# Mutating a minibinder against a cadherin-like beta sandwich domain

The binder covers a surface of beta strands and neighbouring loops, where exposed backbone runs among aliphatic and aromatic side chains. This surface belongs to a cadherin-like beta sandwich domain-containing protein from Actinomycetes.

Target sequence: MAKPLSIIPRIRGSIVPKNFKTISVTVSAGASTGTATVTAGSLVLGIYPAGNQDQFVDNVAISSTTLTVTLAANATAANQYKVTILEP

The 94-residue starting binder, which meets it with helices 2 and 3: SDVDDLFKLVEKSLKEIDEMIDDMDDDDDKKILKKILAANKEELAVIKALLAKKMAEGPGNASKQTQRQAINQLSMLLEQIQMLKEIIEEAKQQ

A model of the two together, with the target as the first chain:
């Protein structure tokens, strides 16, 4: 069991995520990262395909207003994702 | 194997969440949570397909790196499912 991360505070304030959003992220061919702008304090709930996916996802993280999808290796073609987030 | 065990654990966790949502009373809550659950199921399907594809492409030792990459993404998915479980548990206390 990995440690629980500091992701709990906003969940406790919501019954059901009314602030749930789905955003699109593209990782260009030859790149290993793609980004999108999010509200600071947003929480990643999931990532799923929105088109081509030819590499495993290594990480999805938010730093301030930047959500970054990182792949385990460089994309062969553009990889396209939808990311579900919970806004504060 | 570790990757097979993790697939089974994720599948079990998705089944548990599906049942927890079905037990909820509020139809609007169910709709939102079912949509998030469907996204998690789709992510699992993609991981399975990508693993199968990469295992068929790679010889021997490359398969270990491929399995580690799959395990890492599956671990992230399990964490996402655990967050969903916490959301549902909070909703049931209202």
């Amino acid at each position: 069991m990995a440690k629980p991360l500091s992701i709990i505070p906003r969940i406790r304030g919501s019954i059901v995520p009314k602030n749930f959003k789905t955003i699109s992220v593209t990782v260009s061919a030859g790149a290993s990262t793609g980004t999108a702008t999010v509200t600071a304090g947003s929480l990643v709930l999931g990532i799923y395909p929105a088109g081509n996916q030819d590499q495993f996802v290594d990480n999805v993280a938010i730093s301030s207003t930047t959500l970054t999808v990182t792949l385990a290796a460089n994309a062969t073609a553009a990889n396209q994702y939808k990311v579900t987030i919970l806004e504060p | 194997s570790d990757v097979d065990d993790l697939f089974k654990l994720v599948e079990k966790s998705l089944k548990e969440i599906d049942e927890m949502i079905d037990d909820m009373d509020d139809d609007d809550d169910k709709k939102i949570l079912k949509k998030i659950l469907a996204a998690n199921k789709e992510e699992l399907a993609v991981i399975k397909a990508l693993l199968a594809k990469k295992m068929a492409e790679g010889p021997g030792n490359a398969s270990k790196q491929t399995q580690r990459q799959a395990i890492n993404q599956l671990s992230m998915l399990l964490e996402q499912i655990q967050m969903l479980k916490e959301i549902i548990e909070e909703a049931k206390q209202q």

Every structure and outcome here is a computed view of the interface, with nothing measured in a laboratory. All mutations are in the binder, and each candidate is built from and compared with the best design so far.

## Aspartate 29 to glutamate, leucine 50 to glycine, alanine 70 to leucine

Binder Asp29 touches target Val16, Leu50 covers the target's Asp54–Phe56 loop, and Ala70 meets target Phe56. Would this candidate lose grip?

Prediction: Yes, its grip would loosen greatly. Glu29 and Leu70 keep their partners, but Gly50 only grazes Phe56, and binder Lys54 loses its hydrogen bond to target Gln55. Lost packing and crowding may both contribute.

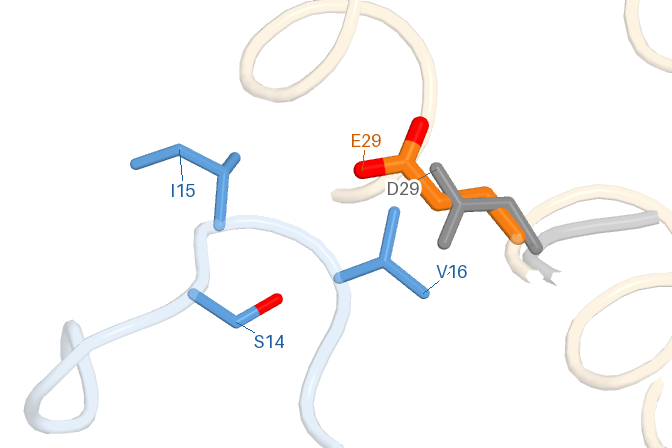
Aspartate 29 to glutamate beside target Ser14, Ile15 and Val16, with the old side chain gray, the new orange and target residues blue. Throughout, dashed lines are the polar contacts of just the one model drawn; the text follows the consensus of the predictions, so the two can differ.

## Glutamine 80 to histidine

Gln80, in helix 3, lies against target strand residues Leu45 and Gly46. Is binding impaired by this mutation?

Prediction: Not at all; it's enhanced. His80 keeps both contacts and adds target Val44, so its ring probably covers the strand better. The mutation is carried forward.

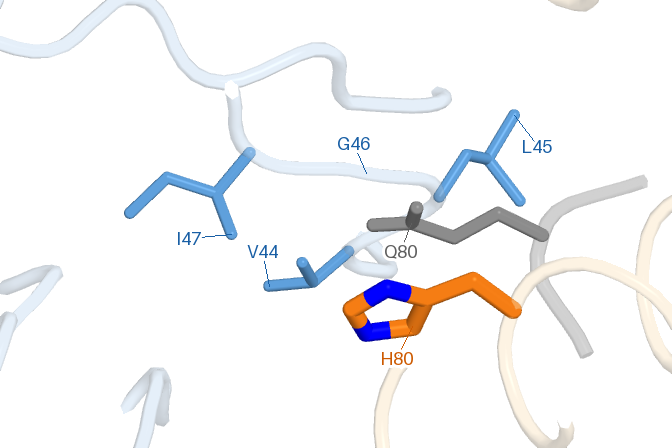
Glutamine 80 to histidine, with target Val44 through Ile47.

## Glutamate 43 to arginine

Glu43, in helix 2, touches target Ile47. If the binder carried arginine here, would binding get stronger?

Prediction: No, it would weaken instead. Arg43 adds target Tyr48 and Pro49, but contacts elsewhere with target Phe20, Val60 and Thr84 are lost. The longer, oppositely charged side chain may unsettle the overall fit.

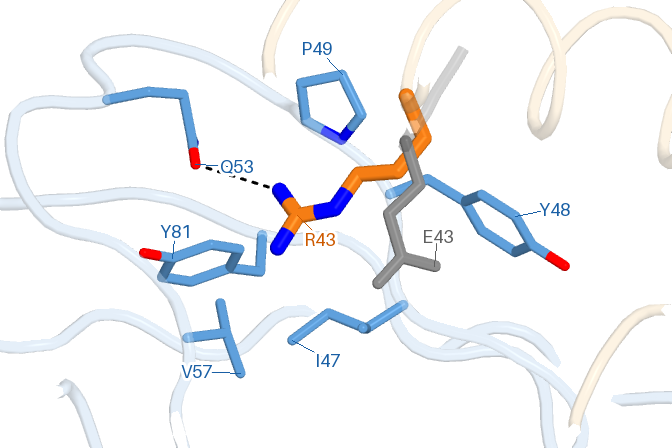
Glutamate 43 to arginine, with target Ile47, Tyr48 and Pro49.

## Isoleucine 32 to serine

Ile32, in helix 2, rests on target Phe20. Does this candidate gain or lose affinity?

Prediction: Neither; affinity is about unchanged. Ser32 merely brushes target Val16, while binder Ile87 picks up target Leu86. The original hydrophobic contact seems dispensable.

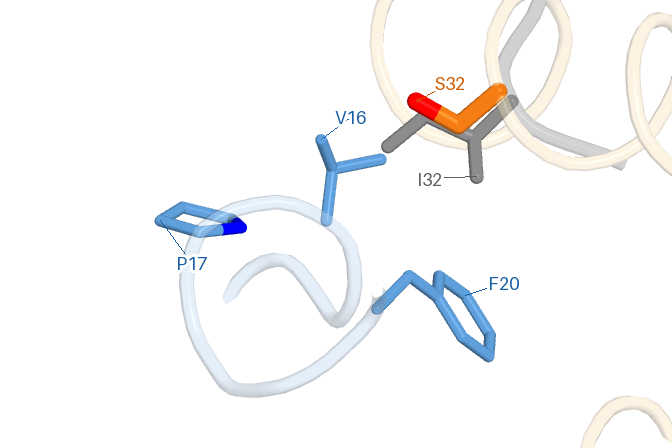
Isoleucine 32 to serine, with target Val16, Pro17 and Phe20.

## Aspartate 26 to glutamate, aspartate 29 to phenylalanine, threonine 66 to aspartate

In the best design so far, Asp26 and Asp29 have no lasting target contact, and Thr66 grazes target Phe56. Would these mutations loosen the grip?

Prediction: No, it stays about the same. Phe29 reaches target Ile15 and Phe20, Glu26 stays free, and Asp66 still grazes Phe56. The contacts don't explain why the added packing brings no gain.

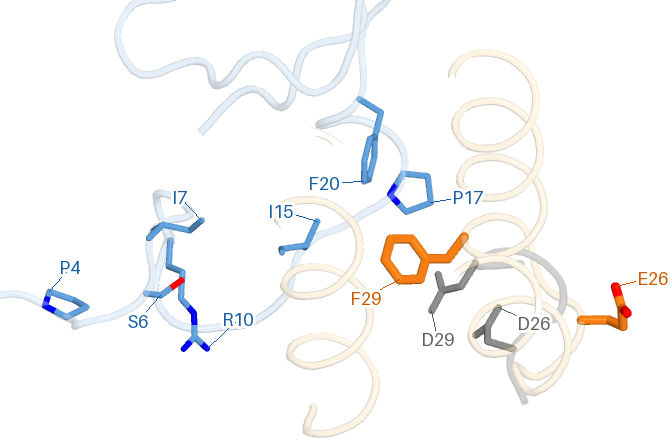
Aspartate 29 to phenylalanine and aspartate 26 to glutamate, with target Ile15, Pro17 and Phe20.

## Glutamate 90 to histidine

Glu90, late in helix 3, has no regular partner on the target. Does histidine impair binding?

Prediction: No, it's essentially preserved. The binder shifts position, and His90 skims target Ile11, Arg12 and Ser14, probably too lightly to matter.

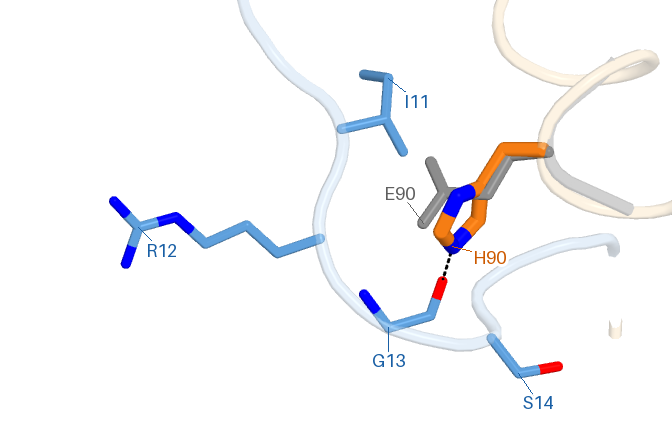
Glutamate 90 to histidine near target Ile11 through Ser14, with the old binder overlaid on the new pose.

## Leucine 51 to methionine

Leu51, in helix 2, leans on target Phe56. Would methionine strengthen binding?

Prediction: No, binding would stay about the same. Met51 touches the ring only lightly, but binder Thr66 now sits against it, perhaps compensating.

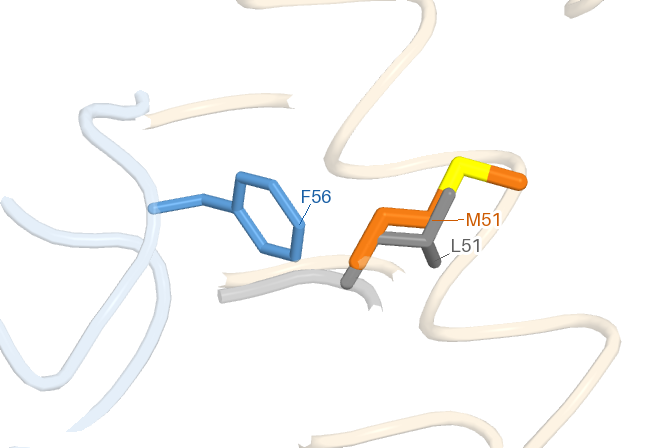
Leucine 51 to methionine, with target Phe56.

## Alanine 70 to lysine

Ala70, in helix 3, sits against target Phe56. Is affinity gained or lost with lysine?

Prediction: Much of it is lost. Lys70 still meets Phe56, but binder Leu51 leaves the ring and binder Lys54 loses its hydrogen bond to the target's Asp54 backbone. A long, charged side chain probably cannot fit where a methyl group does.

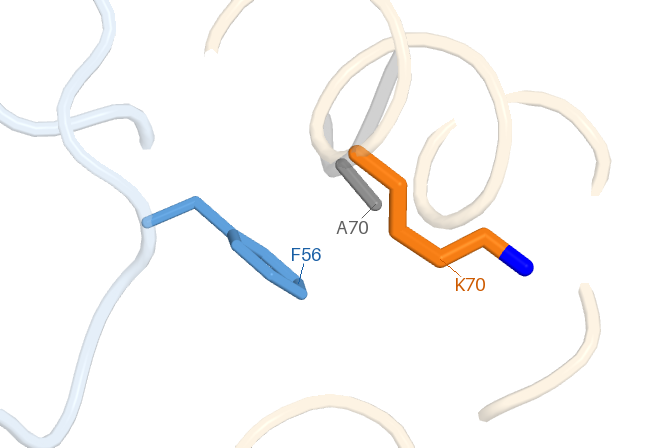
Alanine 70 to lysine, with target Phe56.

## Leucine 33 to tryptophan

Leu33, in helix 2, makes no consistent target contact. If this candidate were made, would it lose grip?

Prediction: No, its grip stays much the same. Trp33 finds no steady partner either, and contacts gained and lost elsewhere may balance out.

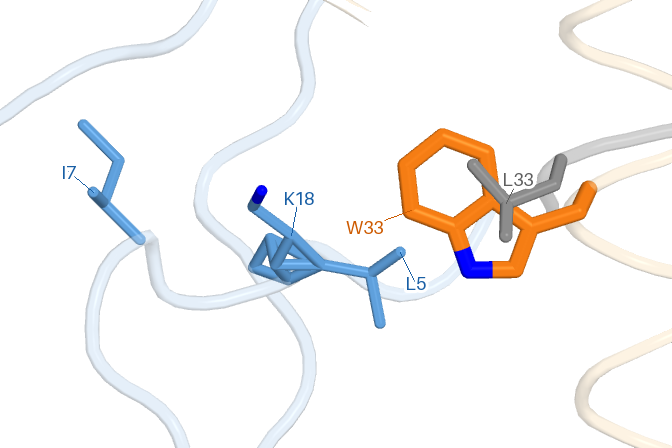
Leucine 33 to tryptophan, with target Leu5, Ile7 and Lys18.

## Glutamate 90 to arginine

Binder Glu90 has no firm contact with the target. Is binding impaired by reversing its charge?

Prediction: No, it's preserved. Arg90 is also unengaged, suggesting that charge matters little here.

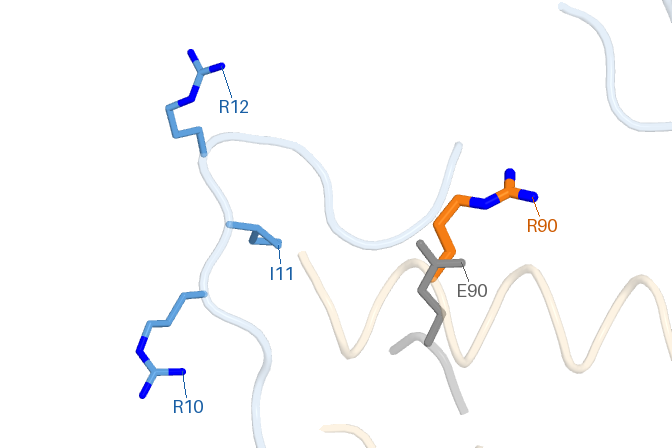
Glutamate 90 to arginine, with target Arg10, Ile11 and Arg12.

## Glutamate 90 to methionine

If the binder carried hydrophobic methionine in place of its unengaged Glu90, would binding get stronger?

Prediction: No, it would stay about level. Met90 just brushes target Ile15, likely burying too little surface to help.

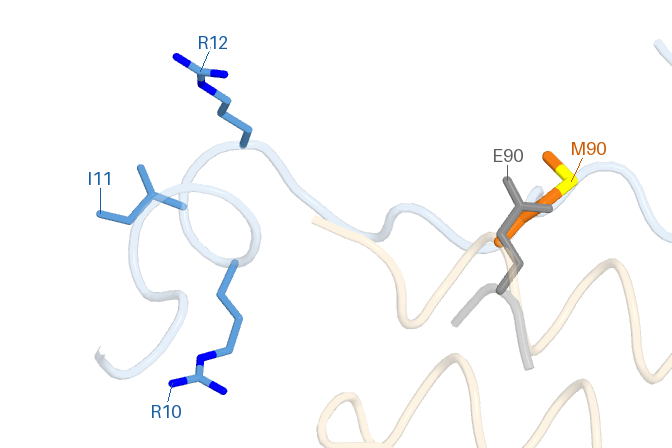
Glutamate 90 to methionine, with target Arg10, Ile11 and Arg12.

## Leucine 51 to tyrosine, threonine 66 to isoleucine, alanine 70 to phenylalanine

Binder Leu51 and Ala70 press on target Phe56, which binder Thr66 grazes. Does this candidate gain or lose affinity?

Prediction: It loses a great deal. Phe70 meets the ring, Tyr51 and Ile66 make no steady contact, and packing against target Gln53, Asp54 and Gln55 is lost. Crowding at position 70 would fit the lysine result, although these mutations cannot be separated.

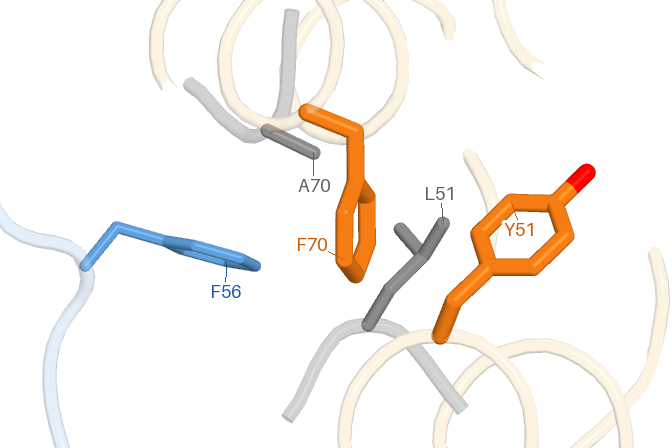
Alanine 70 to phenylalanine and leucine 51 to tyrosine, with target Phe56.

## Isoleucine 36 to asparagine, histidine 80 to isoleucine, methionine 83 to asparagine

In helix 2, Ile36 touches target Phe20 and Thr84. In helix 3, His80 covers target Val44 through Gly46, and Met83 meets target Leu43 and Leu45. Would this candidate lose grip?

Prediction: No, its grip would tighten. Asn36 keeps its packing and hydrogen-bonds to target Thr84 and the Leu45 backbone. Ile80 rests on Val44 and Leu45, while Asn83 touches Leu43 and bonds to the Val44 backbone. Binder Asn40 also gains hydrogen bonds to the target backbone at Leu45 and Ile47.

Asparagine's amide both donates and accepts hydrogen bonds, which probably suits this exposed strand, though no single mutation can take the credit. All three are carried forward.

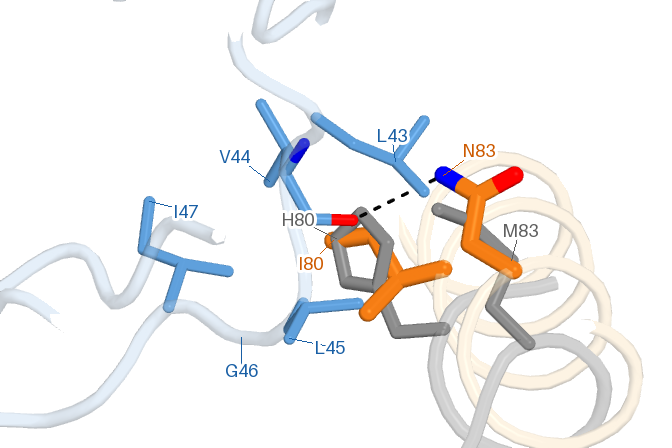
Histidine 80 to isoleucine and methionine 83 to asparagine, with target Leu43 through Ile47.

## Lysine 12 to asparagine, glutamine 69 to arginine, glutamine 93 to asparagine

Binder Gln69 touches target Phe56 and Ala72, whereas binder Lys12 and Gln93 lack steady target contacts. Do these mutations impair binding?

Prediction: No, it's roughly preserved. Arg69 keeps both partners and the asparagines stay free. Binder Lys54 loses its hydrogen bond to target Gln55, apparently at little cost.

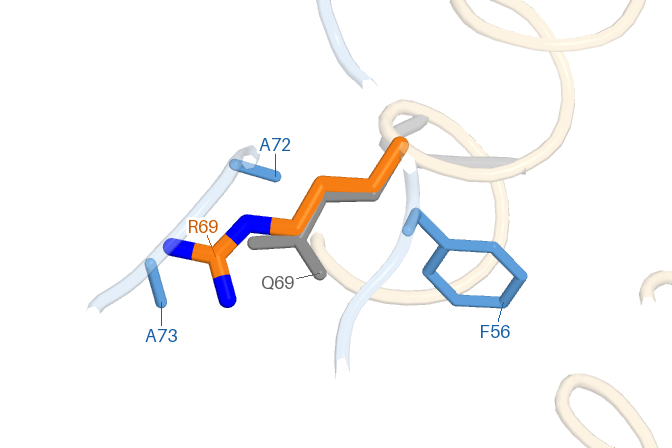
Glutamine 69 to arginine, with target Phe56, Ala72 and Ala73.

## Leucine 50 to valine, alanine 91 to tyrosine, glutamine 94 to histidine

Binder Leu50 spans target Asp54 through Phe56. Near the binder's end, Ala91 is unengaged and Gln94 touches target Gly13. Would these mutations strengthen binding?

Prediction: No, it would weaken sharply. Val50 retains only Phe56, Tyr91 meets target Ile15, and His94 skims target Ile11. Binder Asn40 loses its bond to the target's Ile47 backbone. As with glycine, a shorter residue 50 may leave the loop poorly covered, but neither mutation is tested alone.

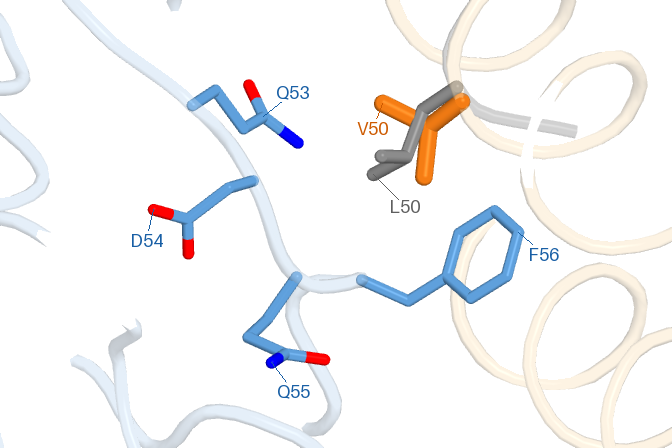
Leucine 50 to valine, with target Gln53 through Phe56.

## Glutamine 69 to arginine

Gln69, in helix 3, lies against target Phe56 and Ala72. With arginine alone, is affinity gained or lost?

Prediction: Neither; it is about unchanged. Arg69 keeps both contacts, probably because its aliphatic stem packs like glutamine's. Binder Lys54 again lets go of target Gln55 as a hydrogen-bond partner.

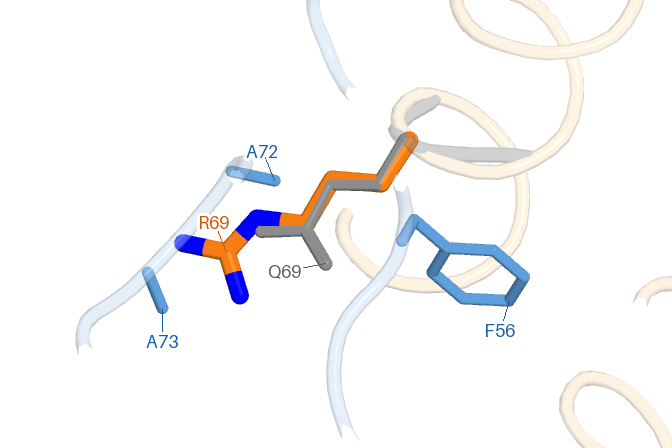
Glutamine 69 to arginine, beside target Phe56, Ala72 and Ala73.

## Glutamate 42 to lysine

Glu42, in helix 2, touches target Pro49. Would the lysine candidate lose grip?

Prediction: No, its grip stays about the same. Lys42 leaves Pro49, suggesting a peripheral contact. Binder Asn40 loses its bond to target Ile47, while binder Asn36 adds packing against target Leu45.

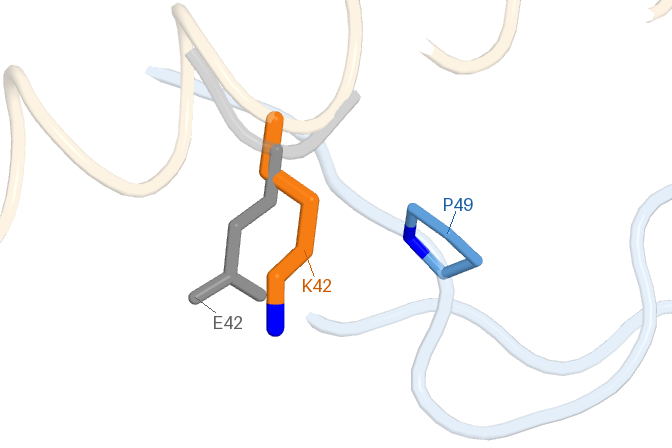
Glutamate 42 to lysine, with target Pro49.

## Aspartate 22 to asparagine

Asp22, in helix 1, lies away from the target. Is binding impaired by removing its charge?

Prediction: No, it's preserved. Asn22 makes no contact either and is presumably too distant to matter.

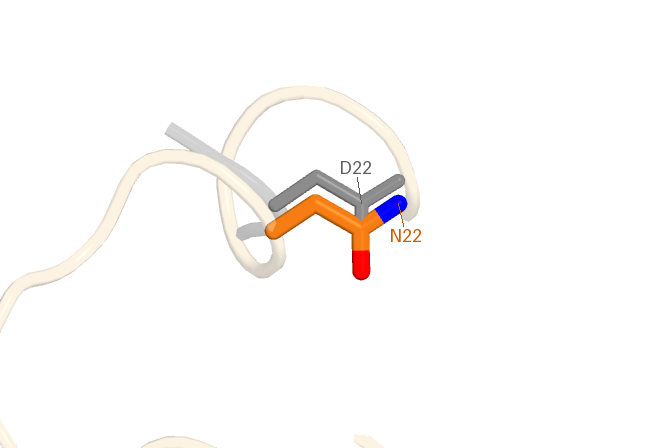
Aspartate 22 to asparagine, with no target residue near enough to draw.

## Which design comes out best?

The best design overall differs from the start by isoleucine 36 to asparagine, glutamine 80 to isoleucine (by way of histidine) and methionine 83 to asparagine. It is predicted to bind better than the start, and its interface is modelled with confidence.

Final sequence: SDVDDLFKLVEKSLKEIDEMIDDMDDDDDKKILKKNLAANKEELAVIKALLAKKMAEGPGNASKQTQRQAINQLSMLLEIIQNLKEIIEEAKQQ

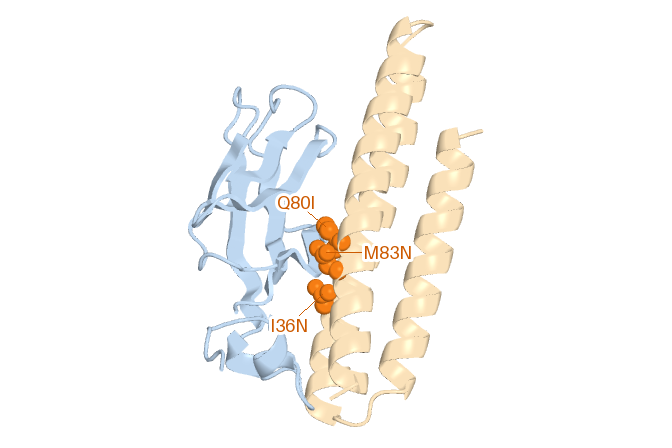
The final complex, with the target pale blue, the binder pale orange and side chains that differ from the start as orange spheres.

## What does this target want from a binder?

The predictions favor a close fit around target Phe56, with small alanine at binder position 70 and leucine at 50. Every candidate that enlarges 70 or shortens 50 fares far worse, though only lysine at 70 is tested alone. Nearby, binder Lys54 and Gln73 hydrogen-bond to the target loop's backbone.

Along the target's Leu43–Ile47 strand, they favor amides at binder positions 36, 40 and 83 that bond to the backbone, combined with a packing residue such as isoleucine at 80.

Binder positions 22, 32, 33, 42, 69 and 90 tolerate the mutations tried, without predicted gain. The changes to avoid are bulk at 70, arginine at 43 and probably a shorter side chain at 50.